# Fitting a minibinder to an acidic site on a Streptomyces HEAT repeat protein

This site on a HEAT repeat domain-containing protein from Streptomyces mixes acidic and amide side chains with aromatic rings and methionines. A binder has to cover the nonpolar patches while replacing the hydrogen bonds that nearby polar groups would otherwise make with water. All structures and outcomes here are computed predictions, not measurements.

Target sequence: MSRQLAEVEIARTRWEDFRTLGARADGVPDALRRLLAAGGEDEAMGAYWDLENVVVVQGQLHSAALPTVSVLLAGLLDELSADARDLVLELLQQIVMGESDRDEAALGNTDLGDRCREAARAGLWLVYRELGTRRRETAEAILERIEDDKPRLAAYLAGVRGK

Starting minibinder, 85 residues: MEELKKRLKRVAYRHMKKNWGNYGIRSALTWIGDGAMHAPEDTPEGLMEALEEAKEEAPSIYGLSEEDLEEAVEELRREIEEAAA

Modelled complex:
Amino acid sequence: MSRQLAEVEIARTRWEDFRTLGARADGVPDALRRLLAAGGEDEAMGAYWDLENVVVVQGQLHSAALPTVSVLLAGLLDELSADARDLVLELLQQIVMGESDRDEAALGNTDLGDRCREAARAGLWLVYRELGTRRRETAEAILERIEDDKPRLAAYLAGVRGK
Amino acid sequence: MEELKKRLKRVAYRHMKKNWGNYGIRSALTWIGDGAMHAPEDTPEGLMEALEEAKEEAPSIYGLSEEDLEEAVEELRREIEEAAA
């Protein structure tokens, strides 16, 4: 199915309500569109660097990271090139590993890490699906951070590693 | 300068691809590549300074040794040095 589910998430989000590093807030929707539409490595890589170090910087989350999680999860439901899918999952990993940037915490947003991890749990099975792909190691790292049912995670990892 | 920055991003990305799933190494490589793109001086000397600062800082931020990044940093340094010649 070639619907642009991620575009629905992008369009329904009021990006002006969210912050990024510096004056780059307005570029996030277009960078997400470029990443998800990338047909090859160069396009995917270029879009990725307009997102990392913008919504998440050195493990520090800016508030735009939160709606970005929802867009990435919707993107995983769409048809993506292999390069785009790799970087969607890598960006998701960067976000779920992060914690609130100091400036965000000063504004009262002290829990962006927990909120992003909770948002990522809405796509838990999309991440489990990647255990059977070349993105297995990235999927494992994400699940370690967002899967609360540790016995379930252990069972799936044992099955994948035993194969 | 734009061609140099493009080459640096490609080098960093190549090393990232070798390390998918390794949060620390990949994060450091992304930051080093971005740092080179946003150096305070838009010259090979400015890019070299940004690279050296990122090399110094990234290991402590991501829990890495300097050896973890050595191959990528040396390749990036070589690209900048060749452009400055």
């Amino acid at each position: 199915m070639s619907r642009q589910l991620a575009e629905v998430e992008i369009a329904r989000t009021r990006w002006e309500d969210f912050r990024t590093l510096g004056a780059r807030a307005d570029g996030v929707p277009d960078a997400l569109r470029r990443l998800l539409a990338a047909g090859g490595e160069d396009e995917a890589m270029g879009a990725y660097w307009d997102l990392e170090n913008v919504v998440v910087v050195q493990g520090q989350l800016h508030s735009a990271a939160l709606p970005t999680v929802s867009v990435l999860l919707a993107g995983l439901l769409d048809e993506l090139s292999a390069d785009a899918r790799d970087l969607v999952l890598e960006l998701l990993q960067q976000i779920v590993m992060g914690e609130s940037d100091r400036d965000e915490a000063a504004l009262g947003n002290t829990d962006l890490g927990d909120r992003c991890r909770e948002a990522a749990r809405a796509g838990l099975w999309l991440v489990y699906r990647e255990l059977g792909t070349r993105r297995r190691e990235t999927a494992e790292a994400i699940l370690e951070r967002i899967e609360d049912d540790k016995p379930r995670l252990a069972a799936y990892l044992a099955g994948v590693r035993g194969k | 300068m734009e061609e140099l920055k493009k080459r640096l991003k490609r080098v960093a990305y190549r090393h990232m691809k070798k390390n998918w799933g390794n949060y620390g190494i990949r994060s450091a490589l992304t930051w080093i590549g971005d740092g080179a793109m946003h150096a305070p001086e838009d010259t090979p000397e400015g890019l070299m300074e940004a690279l050296e600062e990122a090399k110094e800082e990234a290991p402590s931020i991501y829990g890495l040794s300097e050896e973890d990044l050595e191959e990528a940093v040396e390749e990036l340094r070589r690209e900048i040095e060749e452009a400055a010649a």

The binder's first helix lies against target Glu41, Met45, Trp49 and Leu87. A loop leads past target Glu90 into the second helix, which meets target Glu52, Asn53, Gln58, Gln94 and Met97. Each mutant is compared with the parent sequence, meaning the best design up to that point.

## Met16 to Phe

Met16 to Phe sends predicted binding sharply downward. Met16, in the binder's first helix, rests against target Trp49, whereas the mutant cannot be placed reliably on the target. A rigid ring may not fit where a flexible methionine does.

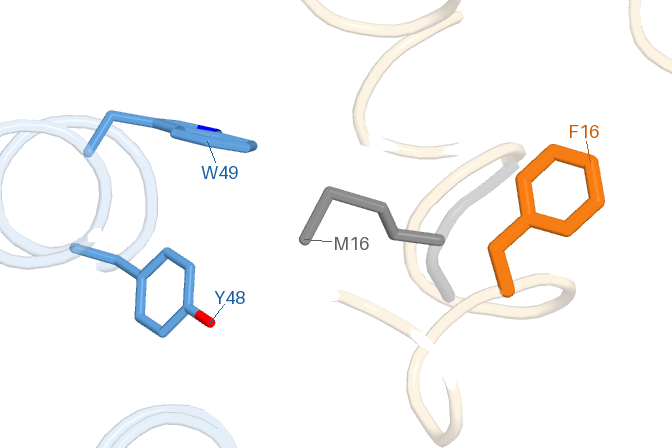
Met16 to Phe near target Tyr48 and Trp49, with the old side chain gray, the new one orange and target residues blue. Each close-up shows one of several predicted models, with close polar atoms joined by dashes; the description keeps to bonds found in a majority of the models.

## Lys9 to Glu and Tyr13 to Leu

With Lys9 to Glu and Tyr13 to Leu, interaction is predicted to be disfavoured. In the first helix, binder Lys9 leans on target Trp49, and binder Tyr13 covers target Glu41, Met45 and Leu87. No dependable binding arrangement emerges for the mutant. Either added negative charge or the loss of a broad ring could be responsible.

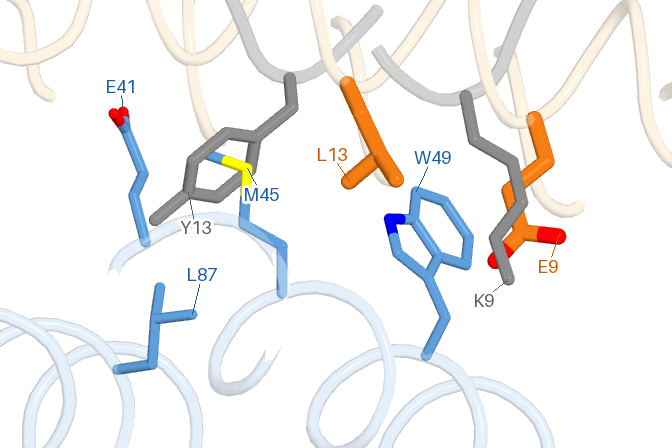
Tyr13 to Leu and Lys9 to Glu, with target Glu41, Met45, Trp49 and Leu87.

## Gly21 to His, Tyr23 to Trp and Arg26 to Tyr

Following Gly21 to His, Tyr23 to Trp and Arg26 to Tyr, the modelled complex is much less stable. In the parent sequence, the backbone of loop residue Gly21 hydrogen-bonds to target Gln93 and Thr138. In its second helix, Tyr23 lies on target Gln94 and Met97, while Arg26 forms salt bridges with target Glu52 and Glu90. Losing that charge pairing is a plausible cause, but the substitutions come together and the mutant's placement is uncertain.

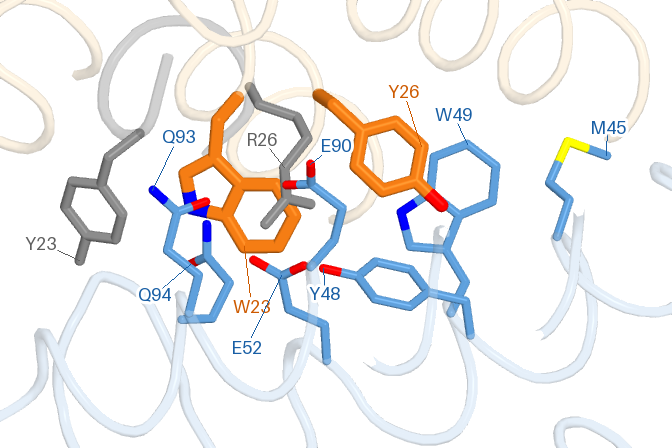
Arg26 to Tyr and Tyr23 to Trp, laid onto the parent's pose, with target residues including Glu52, Glu90 and Gln94.

## Ala12 to Leu and Asn22 to Asp

Ala12 to Leu with Asn22 to Asp moves predicted binding upward. Binder position 12, in the first helix, meets target Trp49 before and after, and leucine may cover the indole more fully. In the loop, Asn22 has no lasting contact, and its replacement only grazes target Glu137.

The binder also shifts: its Tyr23 reaches target Ala141, its Arg26 trades a hydrogen bond with target Tyr48 for one with Thr138, and its Gly21 loses its backbone bonds to the target. Neither substitution can be credited alone, and both enter the parent sequence.

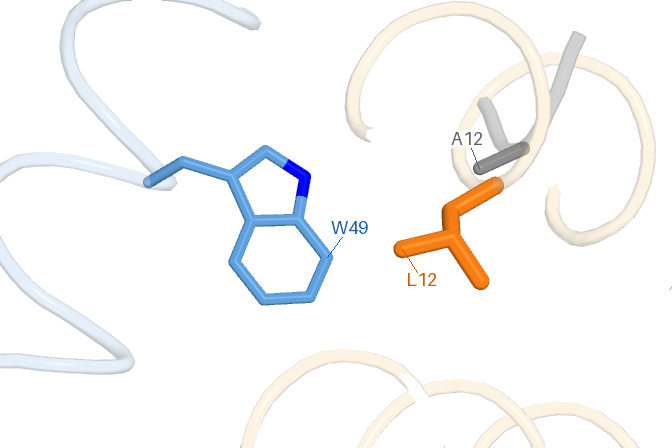
Ala12 to Leu beside target Trp49.

## Gly24 to Lys

Under Gly24 to Lys, interaction is predicted to be strongly favoured. Neither residue at this second-helix position holds a contact with the target, so the effect appears indirect. Nearby, target Glu137 gains a backbone hydrogen bond and packing from binder Tyr23, and a salt bridge from binder Arg26. Lysine may steady the helix better than glycine, or complement the site's negative charge from a distance. It is carried forward.

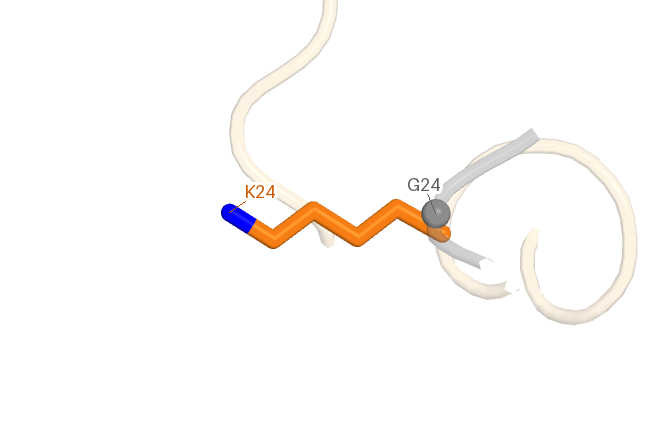
Gly24 to Lys, with no target residue near enough to draw.

## Ser27 to Val

Following Ser27 to Val, the complex is predicted to be less stable. Ser27, in the binder's second helix, hydrogen-bonds to target Gln94, while valine touches target Met97 instead. The new nonpolar contact apparently does not repay the loss of the hydroxyl, and serine stays.

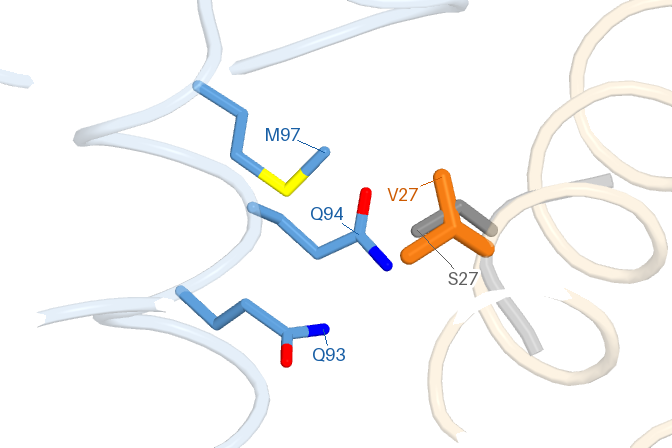
Ser27 to Val, with target Gln93, Gln94 and Met97.

## Lys9 to Glu and Tyr23 to Glu

For Lys9 to Glu with Tyr23 to Glu, the predicted direction of binding is downward. Binder Glu9 still lies on target Trp49 but brings a like charge near target Asp50. Binder Glu23 keeps the tyrosine's contacts with target Met97 and Ala141 but loses those with Gln93 and Glu137. The salt bridge from binder Arg26 to target Glu137 also goes. Charge repulsion could contribute at either position.

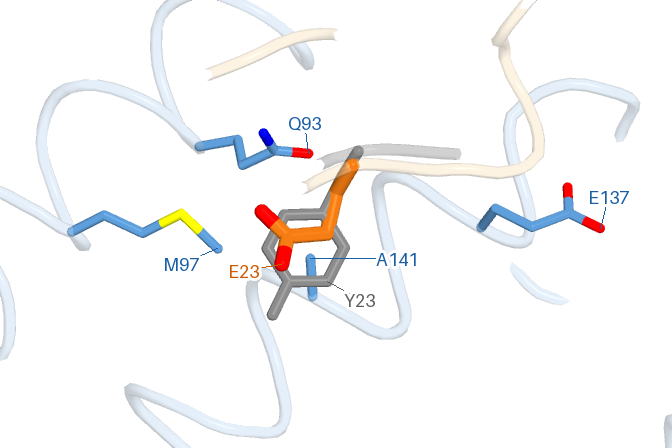
Tyr23 to Glu, with target Gln93, Met97, Glu137 and Ala141.

## Gly21 to Asn and His38 to Phe

Gly21 to Asn with His38 to Phe is expected to disfavour interaction. Binder position 21 only brushes target Glu137 in either form. Binder His38, in the second helix, touches target Leu21 and hydrogen-bonds to the side chain and backbone of target Asn53. Phenylalanine sits against both residues but cannot make those bonds, which may explain part of the decline.

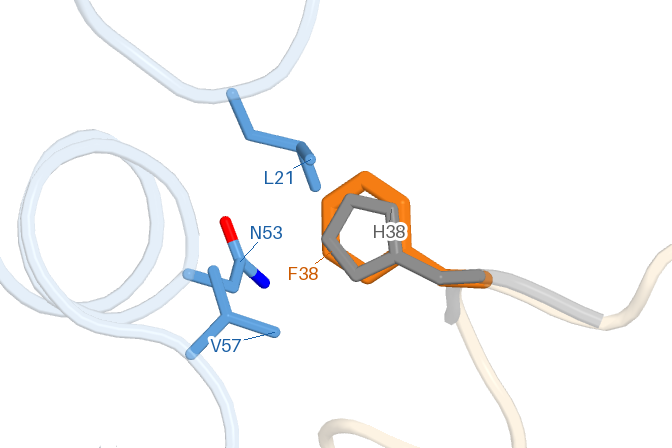
His38 to Phe, with target Leu21, Asn53 and Val57.

## Trp31 to Leu and Asp34 to Leu

After Trp31 to Leu and Asp34 to Leu, the computed complex is far less stable. Both original residues, in the binder's second helix, touch target Gln58 and make hydrogen bonds with it that involve backbone atoms. Binder Leu31 keeps only the packing, and Leu34 settles against target Trp49 and Asn53. The lost bonds suggest weaker anchoring to the target's Gln58 loop, though each substitution's share is unknown.

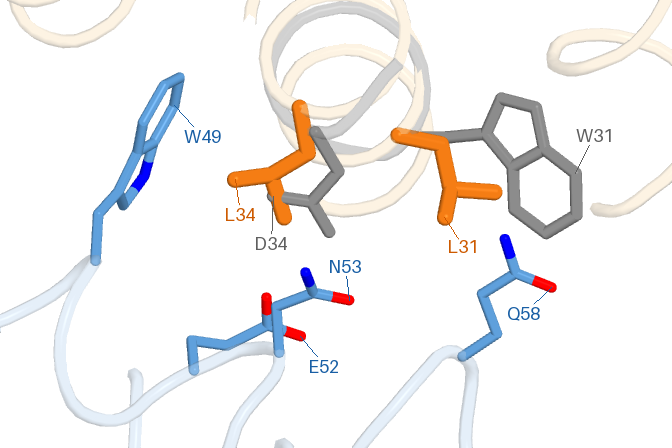
Asp34 to Leu and Trp31 to Leu, with the old binder laid onto the new pose, near target Trp49, Glu52, Asn53 and Gln58.

## Gly21 to Arg

Gly21 to Arg takes predicted binding downward. Arginine lies against target Glu137, which glycine hardly reaches, but forms no salt bridge. Binder Met16 loses target Tyr48, and binder Trp20 moves from target Glu90 to Asp86. The loop may prefer a backbone shape that glycine adopts most easily.

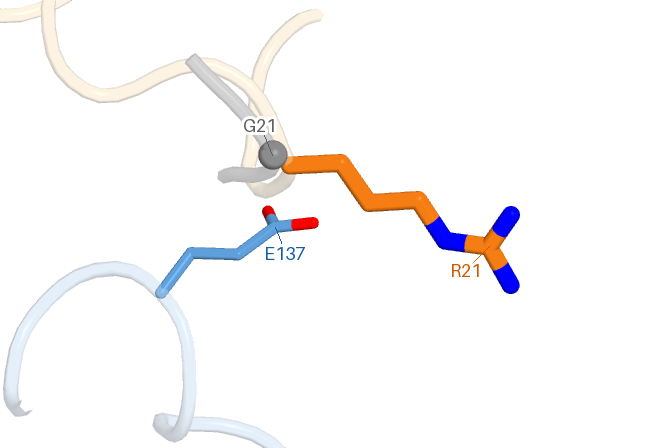
Gly21 to Arg beside target Glu137.

## Arg10 to Glu and Asp34 to Ser

With Arg10 to Glu and Asp34 to Ser, interaction is predicted to be strongly disfavoured. Binder Arg10, in the first helix, skims target Met45, and glutamate there makes no lasting contact. Binder Ser34 removes a like charge near target Glu52 and hydrogen-bonds to target Glu52 and Asn53, but gives up the aspartate's contacts with target Val57 and Gln58. Releasing that loop, reversing the charge at position 10, or both may outweigh the new bonds.

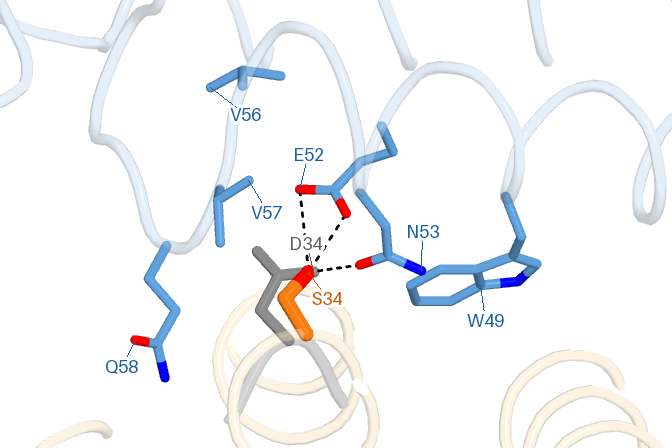
Asp34 to Ser, with target residues including Glu52, Asn53, Val57 and Gln58.

## Lys6 to Glu, Ala36 to Leu and Pro59 to Ala

Following Lys6 to Glu, Ala36 to Leu and Pro59 to Ala, the modelled complex is more stable. These positions lie in the binder's first, second and third helices, and none holds a target contact before or after. Elsewhere, binder Thr30 regains target Gln94 and binder Trp20 loses target Glu90. The contacts do not explain the gain, although replacing a helical proline might help the fold. All three join the parent sequence.

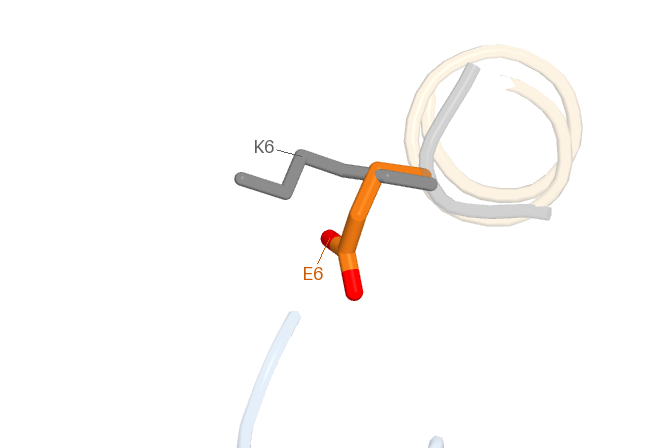
Lys6 to Glu, with no target residue near enough to draw.

## Tyr13 to Arg and Tyr23 to Phe

Tyr13 to Arg with Tyr23 to Phe drives predicted binding steeply downward. Binder Arg13 gains a salt bridge with target Asp42 and keeps Met45, but leaves target Glu41 and Leu87. Binder Phe23 retains the tyrosine's packing partners without the backbone hydrogen bond to target Glu137. Either loss could matter, and the new salt bridge does not appear to compensate.

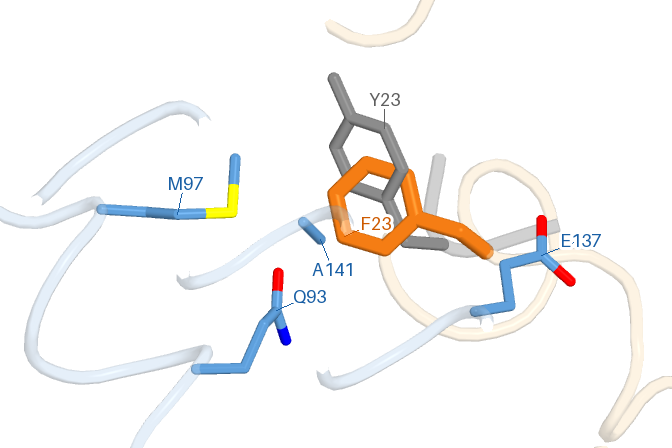
Tyr23 to Phe, with target Gln93, Met97, Glu137 and Ala141.

## Tyr13 to Lys, Thr30 to Tyr and Asp34 to Leu

Under Tyr13 to Lys, Thr30 to Tyr and Asp34 to Leu, interaction is expected to be heavily disfavoured. Binder Thr30, in the second helix, fits against target Glu52 and Gln94, where tyrosine may be too bulky. The mutant also lacks the ring over target Met45 and Leu87 and the carboxylate bonded to target Gln58. It has no reliable pose, so the cause remains open.

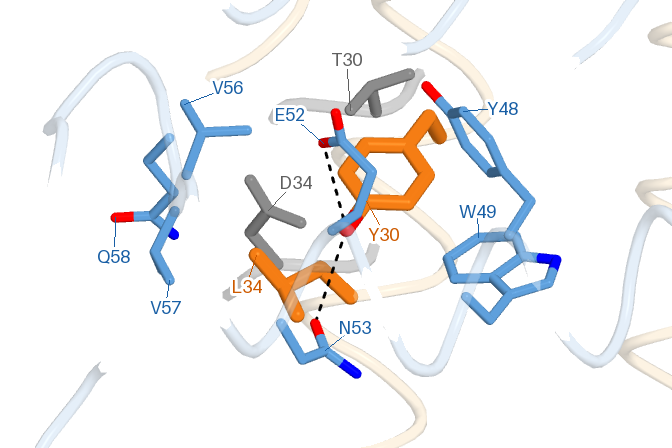
Thr30 to Tyr and Asp34 to Leu, with target residues including Trp49, Glu52, Asn53 and Gln58.

## Trp20 to Tyr and Asp34 to Glu

After Trp20 to Tyr and Asp34 to Glu, the complex is predicted to be much less stable. In the binder loop, Tyr20 hydrogen-bonds to target Asp86, which tryptophan simply rests against. Binder Glu34 stays near the like charge of target Glu52 while losing contact with target Asn53 and the bond to the Gln58 backbone. Side-chain length may matter at position 34, though the smaller ring at position 20 could also contribute.

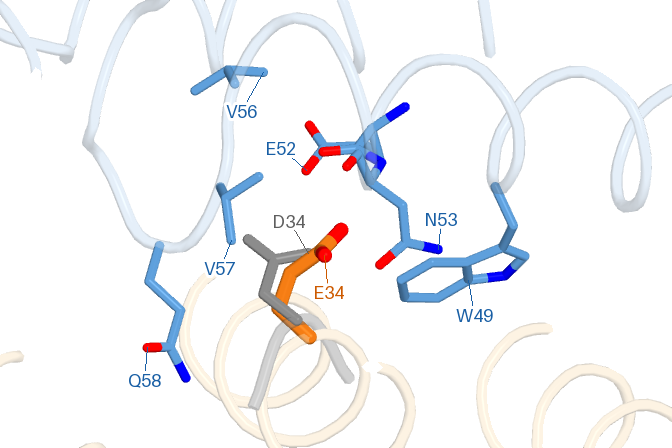
Asp34 to Glu, with target residues including Glu52, Asn53, Val57 and Gln58.

## Tyr23 to Trp, Arg26 to Tyr and Glu57 to Gln

Tyr23 to Trp, Arg26 to Tyr and Glu57 to Gln together turn predicted binding sharply downward. Binder Trp23 loses target Gln93 and the backbone bond to Glu137. Binder Tyr26 still touches target Glu90 and bonds to Thr138, but lacks arginine's salt bridges with target Glu90 and Glu137. Binder position 57, in the third helix, only grazes target Gln58 either way. The lost charge pairing is a likely contributor, though it is not isolated.

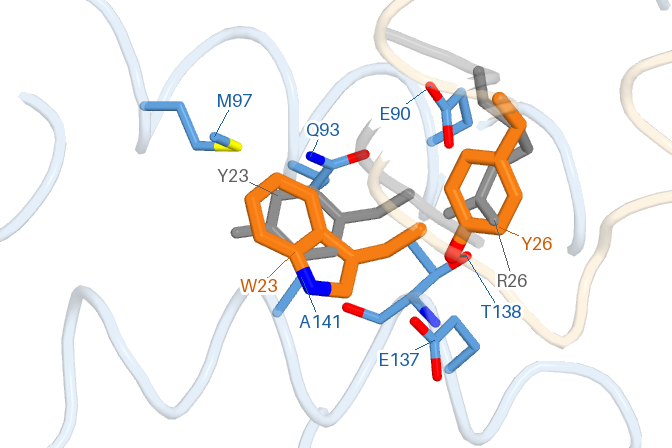
Tyr23 to Trp and Arg26 to Tyr, with target Glu90, Gln93, Met97, Glu137, Thr138 and Ala141.

## The resulting design

The best design carries Lys6 to Glu, Ala12 to Leu, Asn22 to Asp, Gly24 to Lys, Ala36 to Leu and Pro59 to Ala. It is predicted to bind far better than the starting design, and its interface is modelled with confidence.

Final sequence: MEELKERLKRVLYRHMKKNWGDYKIRSALTWIGDGLMHAPEDTPEGLMEALEEAKEEAASIYGLSEEDLEEAVEELRREIEEAAA

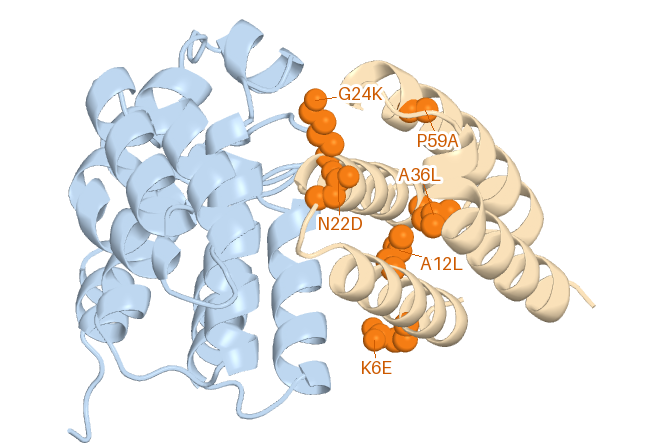
The whole final complex, with the target pale blue, the binder pale orange and side chains that differ from the start as orange spheres.

## What this target asks of a binder

Along the binder's first helix, the predictions favour nonpolar coverage: Leu12 and the chain of Lys9 on target Trp49, the Tyr13 ring across target Glu41, Met45 and Leu87, and a flexible Met16 by target Tyr48. Binder Lys17 pairs with target Glu41. In the loop, they favour keeping Trp20 and Gly21.

In the second helix, they favour Tyr23 against target Met97 and Glu137, a positive Arg26 between target Glu90 and Glu137, and lysine over glycine at position 24, despite its lack of direct contact. Small polar residues at binder positions 27 and 30 suit the surface around target Gln94. Binder Trp31, Asp34 and His38 combine packing with hydrogen bonds around target Asn53 and Gln58.

The clearest substitutions to avoid are Met16 to Phe, Gly21 to Arg and Ser27 to Val, since each lowers predicted binding on its own. Every mutant that replaces binder Lys9, Tyr13, Tyr23, Arg26 or Asp34 also fares worse, though always alongside other substitutions. Overall, the predictions favour preserving the polar contacts of the second helix over trading them for extra hydrophobic surface.